Target, the ArnR1-like winged helix-turn-helix domain-containing protein from Nitrososphaeria: MKNYEFVRMWVLFHLGYLKSTEKVSESDEVKSFTLIDIWRLLKLSLVYDYPTILELWKLLEDLQHDGLIHIDEDAILSKSHLSITSKGLSFLMNVLKESKTNSDVNKIKERLYDLWAREARLKTPFAPFSLISKEAIKERLEKYLKEIEQGKK

Starting minibinder: SARQRLRLQLIFIGLVADFEDVVRAYPNPNAEVRRNLREFERLVREFEFVARNTNDLERLREILRQMIRVMFRILNGLDEQEREDRRRGLPPNQ

Structure prediction before any mutation:
Amino acid sequence: MKNYEFVRMWVLFHLGYLKSTEKVSESDEVKSFTLIDIWRLLKLSLVYDYPTILELWKLLEDLQHDGLIHIDEDAILSKSHLSITSKGLSFLMNVLKESKTNSDVNKIKERLYDLWAREARLKTPFAPFSLISKEAIKERLEKYLKEIEQGKK
Amino acid sequence: SARQRLRLQLIFIGLVADFEDVVRAYPNPNAEVRRNLREFERLVREFEFVARNTNDLERLREILRQMIRVMFRILNGLDEQEREDRRRGLPPNQ
Repeated sequence: MKNYEFVRMWVLFHLGYLKSTEKVSESDEVKSFTLIDIWRLLKLSLVYDYPTILELWKLLEDLQHDGLIHIDEDAILSKSHLSITSKGLSFLMNVLKESKTNSDVNKIKERLYDLWAREARLKTPFAPFSLISKEAIKERLEKYLKEIEQGKK
Repeated sequence: SARQRLRLQLIFIGLVADFEDVVRAYPNPNAEVRRNLREFERLVREFEFVARNTNDLERLREILRQMIRVMFRILNGLDEQEREDRRRGLPPNQ
């Protein structure tokens, strides 16, 4: 995955935003993303630079291993729920604080906020826009056929 | 194995996402394409049932293979619909 560190921060940023919109003392219902929800948003957000779903899952497992997120796995994987941990929130807040004195970190923060603003404008009725290529889908279908067989050994 | 099952489910998610993109992009499919869209939806339900209730990896693979074949038929059917519409001088069936 060519932008692993950015996608890692993108995930933490979005899960952190969900947590911050929850009223701290009043809500028993923590808003969370399902795997399919975060995947759809990532595709929309990065357009041509998003990872495969396989790469995203690996990245999510890494984040859980680091203690930054929790994956509540469902028997139907797409319905698994993702949430940020207290350690993940602290990590995110420290990175955002560092952005004031580190230009590389500030660039990441600025890109995250730019994407966030764009995502907010796109979440409603953008489905009619043709972001698809039938040829790109056919190429993915061929890759899927190959990958279905690879684990049989 | 749990790793193989995980991978098959990830492929399923990718297929469903591509299917949803196609449905959104082509709101007026002809009857042949519509039949294949319904078949894909049936296969989605079948995959979810097998994944929830069994550990039959080969059955999951077979369902994915069928879903992929149906997706090719959908995409090729849309191409053919576009060619037929052009040959008849008709506007796209929106």

All structures and binding outcomes here are computed by a model, and none has been measured.

## Mutant 1: R24I, L78E

With R24I and L78E, predicted binding is about the same, so the starting design remains the current lead. On binder helix 1, Ile24 finds target Phe129 where arginine had no stable partner, but this hydrophobic contact brings no evident gain. Binder position 78, on helix 3, only grazes target Lys134 with either side chain.

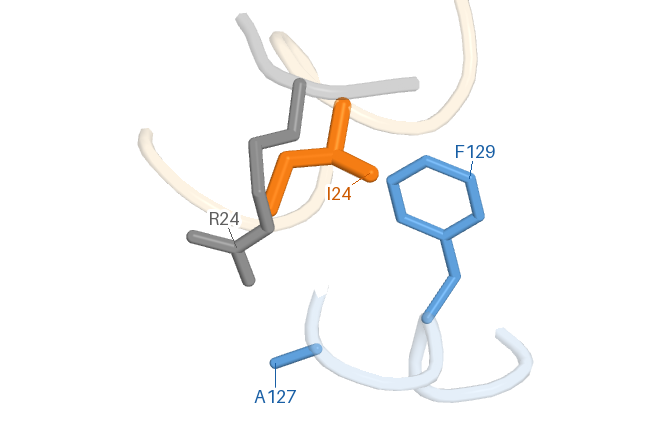
R24I beside target Ala127 and Phe129, with the old side chain gray, the new one orange and target residues blue. In every panel, a dashed line is a polar contact in that particular model; the text goes by what most predictions agree on, which may be fewer bonds.

## Mutant 2: Q4R, L10R

Q4R and L10R come out level with the current lead and are dropped. On helix 1, binder Arg4 loses glutamine's hydrogen bond to the backbone of target Gly151, and binder Arg10 gives up leucine's contacts with target Ile53, Leu54, Trp57 and Leu77. The contacts do not explain why leaving this hydrophobic patch costs so little.

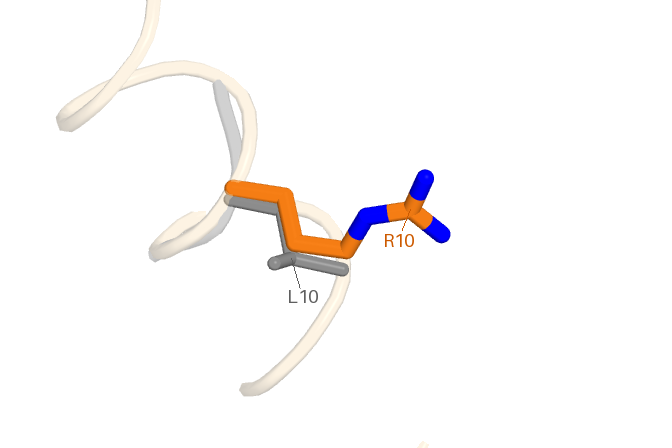
L10R, with the old binder laid onto the new pose and no target residue near enough to draw.

## Mutant 3: Q4E, Y26F, L37Q

Q4E, Y26F and L37Q leave the prediction essentially unchanged and are not kept. Binder Glu4 still touches target Gly151, and Phe26 in the binder's loop still touches target Lys134, but both hydrogen bonds go, as does position 26's contact with target Ile132. Those bonds appear dispensable. Binder position 37, on helix 2, has no lasting target contact either way.

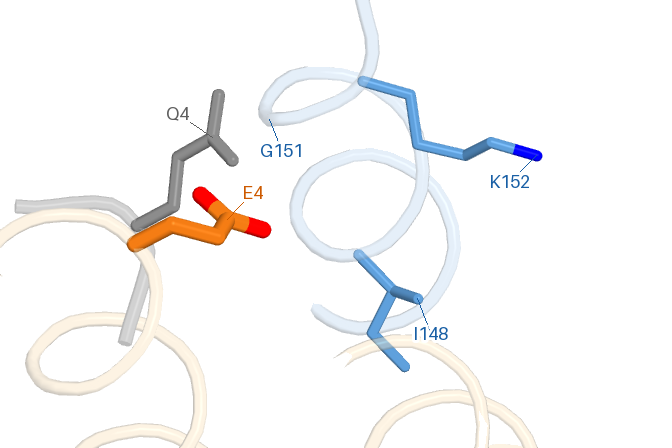
Q4E with target Ile148, Gly151 and Lys152.

## Mutant 4: R7P, L15I, R24I

The mutant carrying R7P, L15I and R24I is expected to bind about as well as the current lead, which stays. Binder Pro7 loses arginine's contact with target Gln150. Binder Ile15 adds target Leu141 to its contact with Tyr144, and binder Ile24 again meets target Phe129. Proline tends to disturb helices, which might offset the added packing.

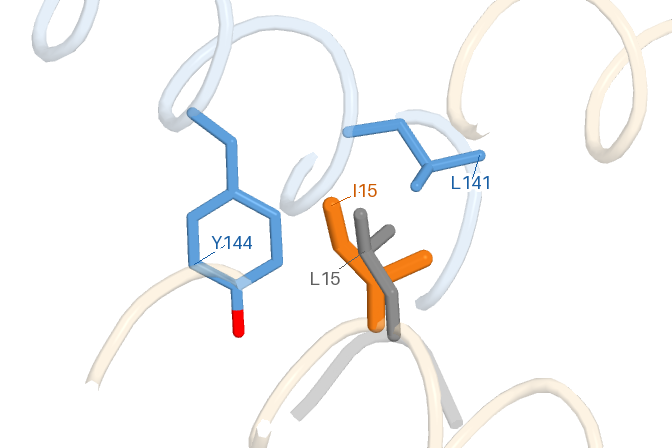
L15I with target Leu141 and Tyr144.

## Mutant 5: R7L, L78I

R7L and L78I come out ahead in the prediction, and this mutant becomes the current lead. Where binder Arg7 lay against target Gln150, leucine lightly brushes target Leu54, Glu147 and Gly151. Binder Ile78 stays at the fringe of target Lys134, and binder Gln4 gains a hydrogen bond to the backbone of target Lys152. An uncharged, helix-friendly residue may suit position 7, but the contacts give no clear cause.

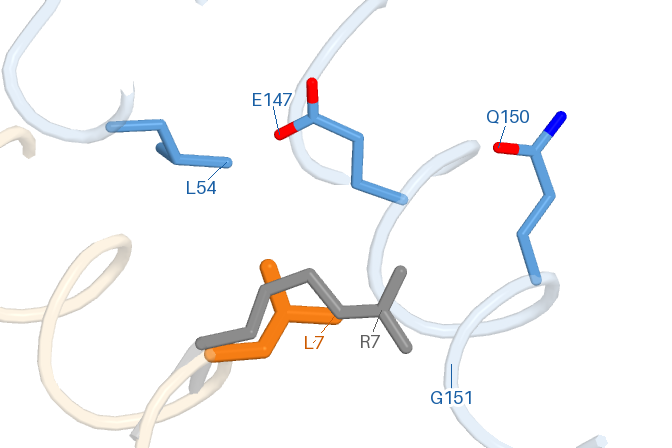
R7L with target Leu54, Glu147, Gln150 and Gly151.

## Mutant 6: I13T, L37Q, I78L

With I13T, L37Q and I78L, predicted binding is far stronger. This becomes the current lead, keeping Leu7 and restoring the binder's original Leu78.

On helix 1, binder Ile13 touched target Leu35, Trp39, Ile53, Leu77 and Ser78, while threonine sits among target Leu35, Ile36, Ile53 and Ser78. Binder Val16 and Ala17 now reach target Ile36, and Ala17 also meets target Arg40, so the smaller side chain may let the helix settle closer. Binder positions 37 and 78 make little or no target contact, which points toward I13T, though no mutant isolates it.

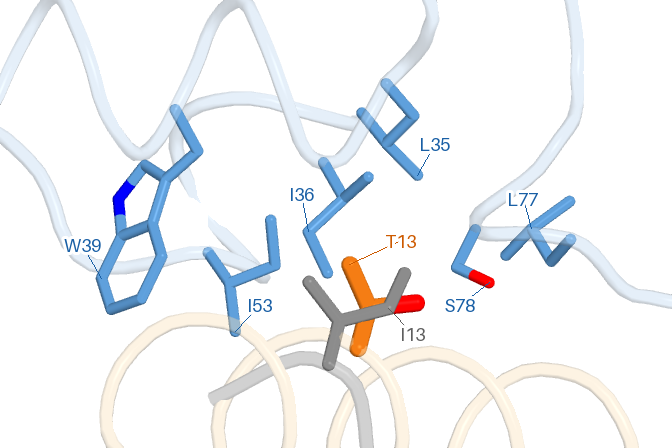
I13T with target Leu35, Ile36, Trp39, Ile53, Leu77 and Ser78.

## Mutant 7: E20R, A25G, L75N

E20R, A25G and L75N make no real difference to predicted binding and are dropped. Binder Arg20 touches target Ile36 and Arg40, replacing a salt bridge to the latter with a like charge. Binder Gly25 nearly loses target Ile132. On helix 3, binder Asn75 gives up leucine's contacts with target Ile137 and Lys138 but hydrogen-bonds to the backbone of target Lys134. Gains and losses may cancel.

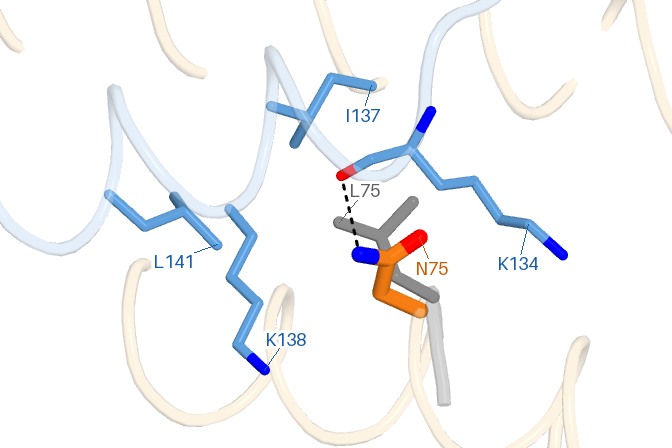
L75N with target Lys134, Ile137, Lys138 and Leu141.

## Mutant 8: L6A, E20Q, E48M

L6A, E20Q and E48M come out behind in the prediction, so the current lead stays. Binder Ala6 touches target Leu77 instead of Trp57. Removing the binder's glutamates ends the salt bridges to target Arg40 and Lys79, and binder Gln9 loses its hydrogen bonds to the backbone of target Ala75 and Leu77. Mutant 7 tolerated losing the Glu20 bridge, so the other losses seem likelier causes.

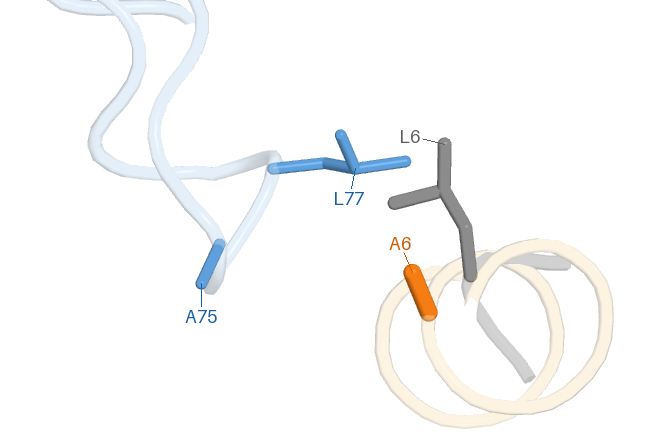
L6A with target Ala75 and Leu77, the old binder laid onto the new pose.

## Mutant 9: L15Q, D21E

The L15Q, D21E mutant is expected to be a weaker binder and is not kept. Binder Gln15 still touches target Tyr144, but offers the ring a polar amide in place of a hydrocarbon. Binder Glu21 keeps aspartate's salt bridge to target Lys43 and loses the one to target Arg40. Side-chain length may matter as well as charge, although either edit could be responsible.

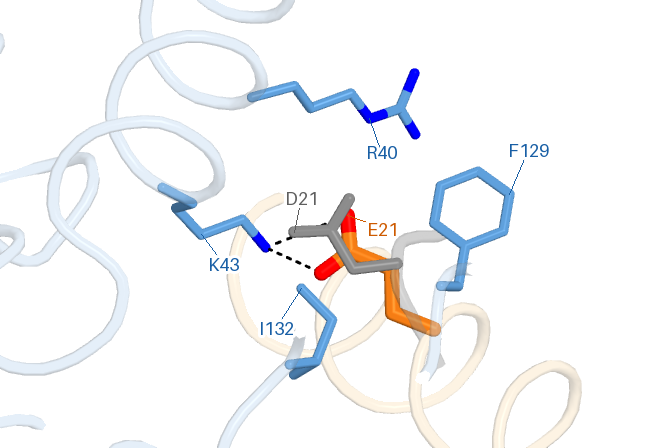
D21E with target Arg40, Lys43, Phe129 and Ile132.

## Mutant 10: L6F, G14F, D18W

With L6F, G14F and D18W, predicted binding is far weaker, and the edits are discarded. The model cannot place this binder reliably, so its contacts are unknown. In the current lead, Leu6 rests on target Trp57, Gly14 skims target Trp39, Ile53 and Tyr144, and Asp18 pairs with target Lys43 and Arg140. Large rings plausibly crowd this face of helix 1 while removing a well-placed charge.

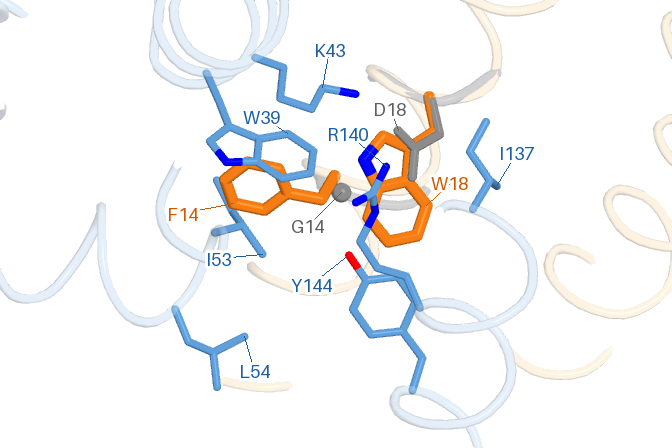
D18W and G14F laid onto the earlier design's pose, with target Trp39, Lys43, Ile53, Leu54, Ile137, Arg140 and Tyr144.

## Mutant 11: I11V, R61E

I11V and R61E roughly tie with the current lead in the prediction and are left out. Binder Val11 keeps target Tyr144 and adds target Ile148. On helix 3, binder Glu61 retains arginine's contacts and forms a salt bridge with target Lys152. Losses elsewhere, including binder Gln4's hydrogen bond to target Gly151, may offset this, and exposed salt bridges often contribute little.

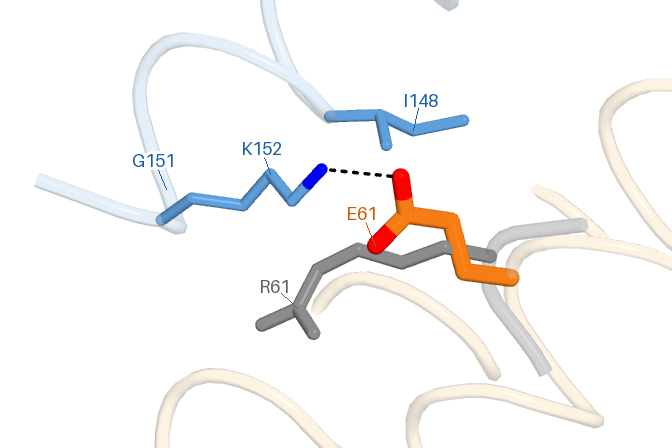
R61E with target Ile148, Gly151 and Lys152.

## Mutant 12: L7N, D18Y, E48H

L7N, D18Y and E48H fall far behind in the prediction and are dropped. Binder Tyr18 spreads across target Trp39, Lys43, Tyr50, Ile137, Arg140 and Tyr144, but cannot make aspartate's salt bridges. Binder Asn7 loses target Glu147, binder His48 loses target Ile76 and Lys79, and binder Gln9's bonds to the target backbone go again. Broader aromatic contact apparently fails to make up for the lost polar pairings.

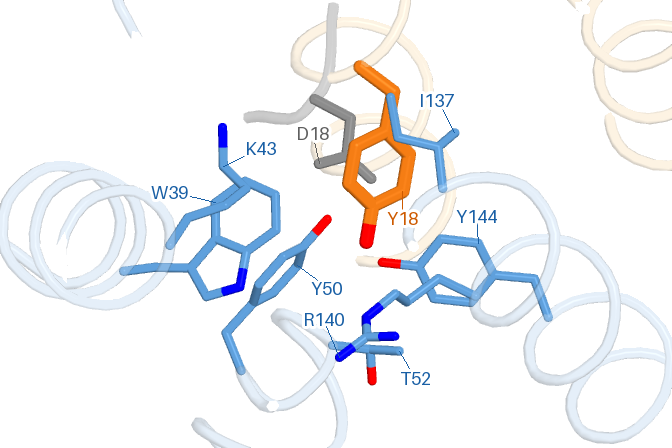
D18Y with target Trp39, Lys43, Tyr50, Thr52, Ile137, Arg140 and Tyr144.

## Mutant 13: G14W, L15I

G14W with L15I is expected to give a far weaker binder, so the current lead stands. Where glycine hardly reached the target, binder Trp14 presses against target Trp39, Thr52, Ile53, Arg140 and Tyr144, and binder Ala17 loses target Trp39. Binder Ile15 keeps target Tyr144 and was tolerated in mutant 4. The likelier cause is therefore tryptophan's bulk where helix 1 runs close to the target.

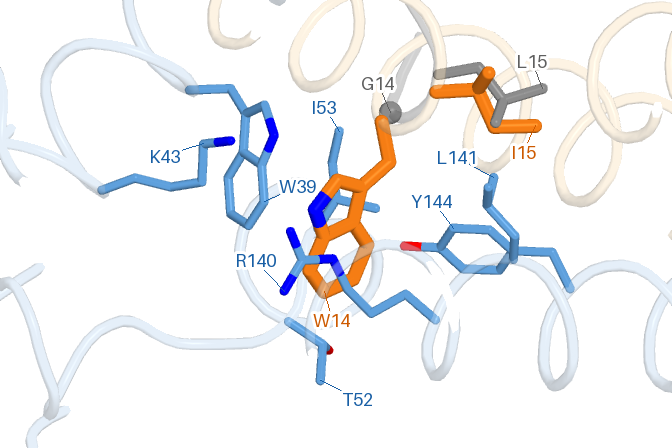
G14W and L15I with target Trp39, Lys43, Thr52, Ile53, Arg140, Leu141 and Tyr144.

## Mutant 14: Q9V, T13E, R65E

After Q9V, T13E and R65E, predicted binding is weaker, and none is kept. The side chain of binder Val9 cannot make glutamine's hydrogen bonds. Binder Glu13 bonds to target Ser78 but leaves threonine's hydrophobic neighbours. Binder Glu65 touches target Ile148 but puts a like charge beside target Glu149, formerly a salt-bridge partner. Any of these could contribute.

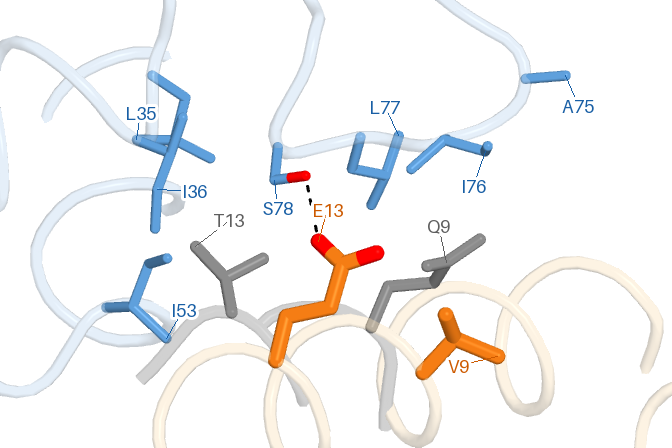
T13E and Q9V with target Leu35, Ile36, Ile53, Ala75, Ile76, Leu77 and Ser78.

## Mutant 15: Q9D, L10I, I11M

Q9D, L10I and I11M come out behind in the prediction and are not carried forward. Binder Asp9 still touches target Leu77 but loses the backbone hydrogen bonds. Binder Ile10 trades target Trp57 for Ile53, and binder Met11 reaches target Ile148 while binder Leu64 loses it. Mutants 8, 12 and 14 also lost the position 9 bonds, which suggests they matter.

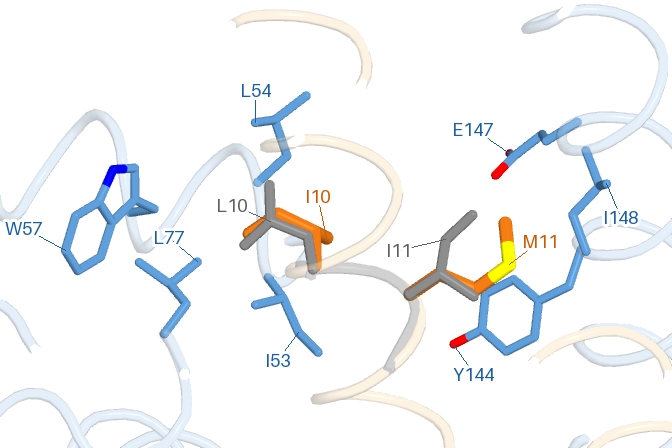
L10I and I11M with target Ile53, Leu54, Trp57, Leu77, Tyr144, Glu147 and Ile148.

## The best design and what the predictions favor

Mutant 6 is the best design, with far stronger predicted binding than the start. Its net edits are R7L, I13T and L37Q.

Final sequence: SARQRLLLQLIFTGLVADFEDVVRAYPNPNAEVRRNQREFERLVREFEFVARNTNDLERLREILRQMIRVMFRILNGLDEQEREDRRRGLPPNQ

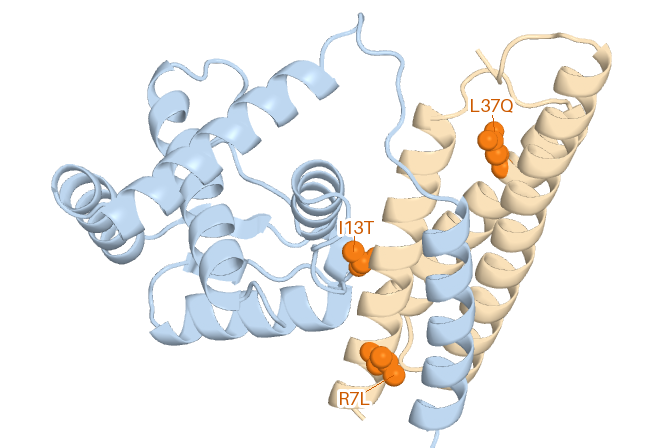
The final complex, with the target pale blue, the binder pale orange and side chains that differ from the start as orange spheres.

The predictions favor a close-fitting helix 1, although edits always came in groups and single-position preferences are inferred. In the binder, they favor compact Thr13 near target Leu35, Ile36 and Ile53, tiny Gly14, and leucine or isoleucine at position 15 against target Tyr144. They also favor binder Gln9 bonding to the backbone of target Ala75 and Leu77, and binder Asp18 and Asp21 facing the target's basic Arg40, Lys43 and Arg140.

On helix 2, binder Glu48 pairs with target Lys79. On helix 3, the binder's hydrophobic Leu64, Ile68, Met71 and Phe72 cover the target helix from Leu141 to Ile148, while binder Asp79 and Glu82 pair with target Lys134. These helix 3 residues were never varied.

The predictions argue most strongly against aromatic bulk at binder positions 14 and 18. They also disfavor combinations that break the Gln9 bonds or the salt bridges of Asp18, Asp21 or Glu48. Extra contacts alone do not reliably strengthen predicted binding.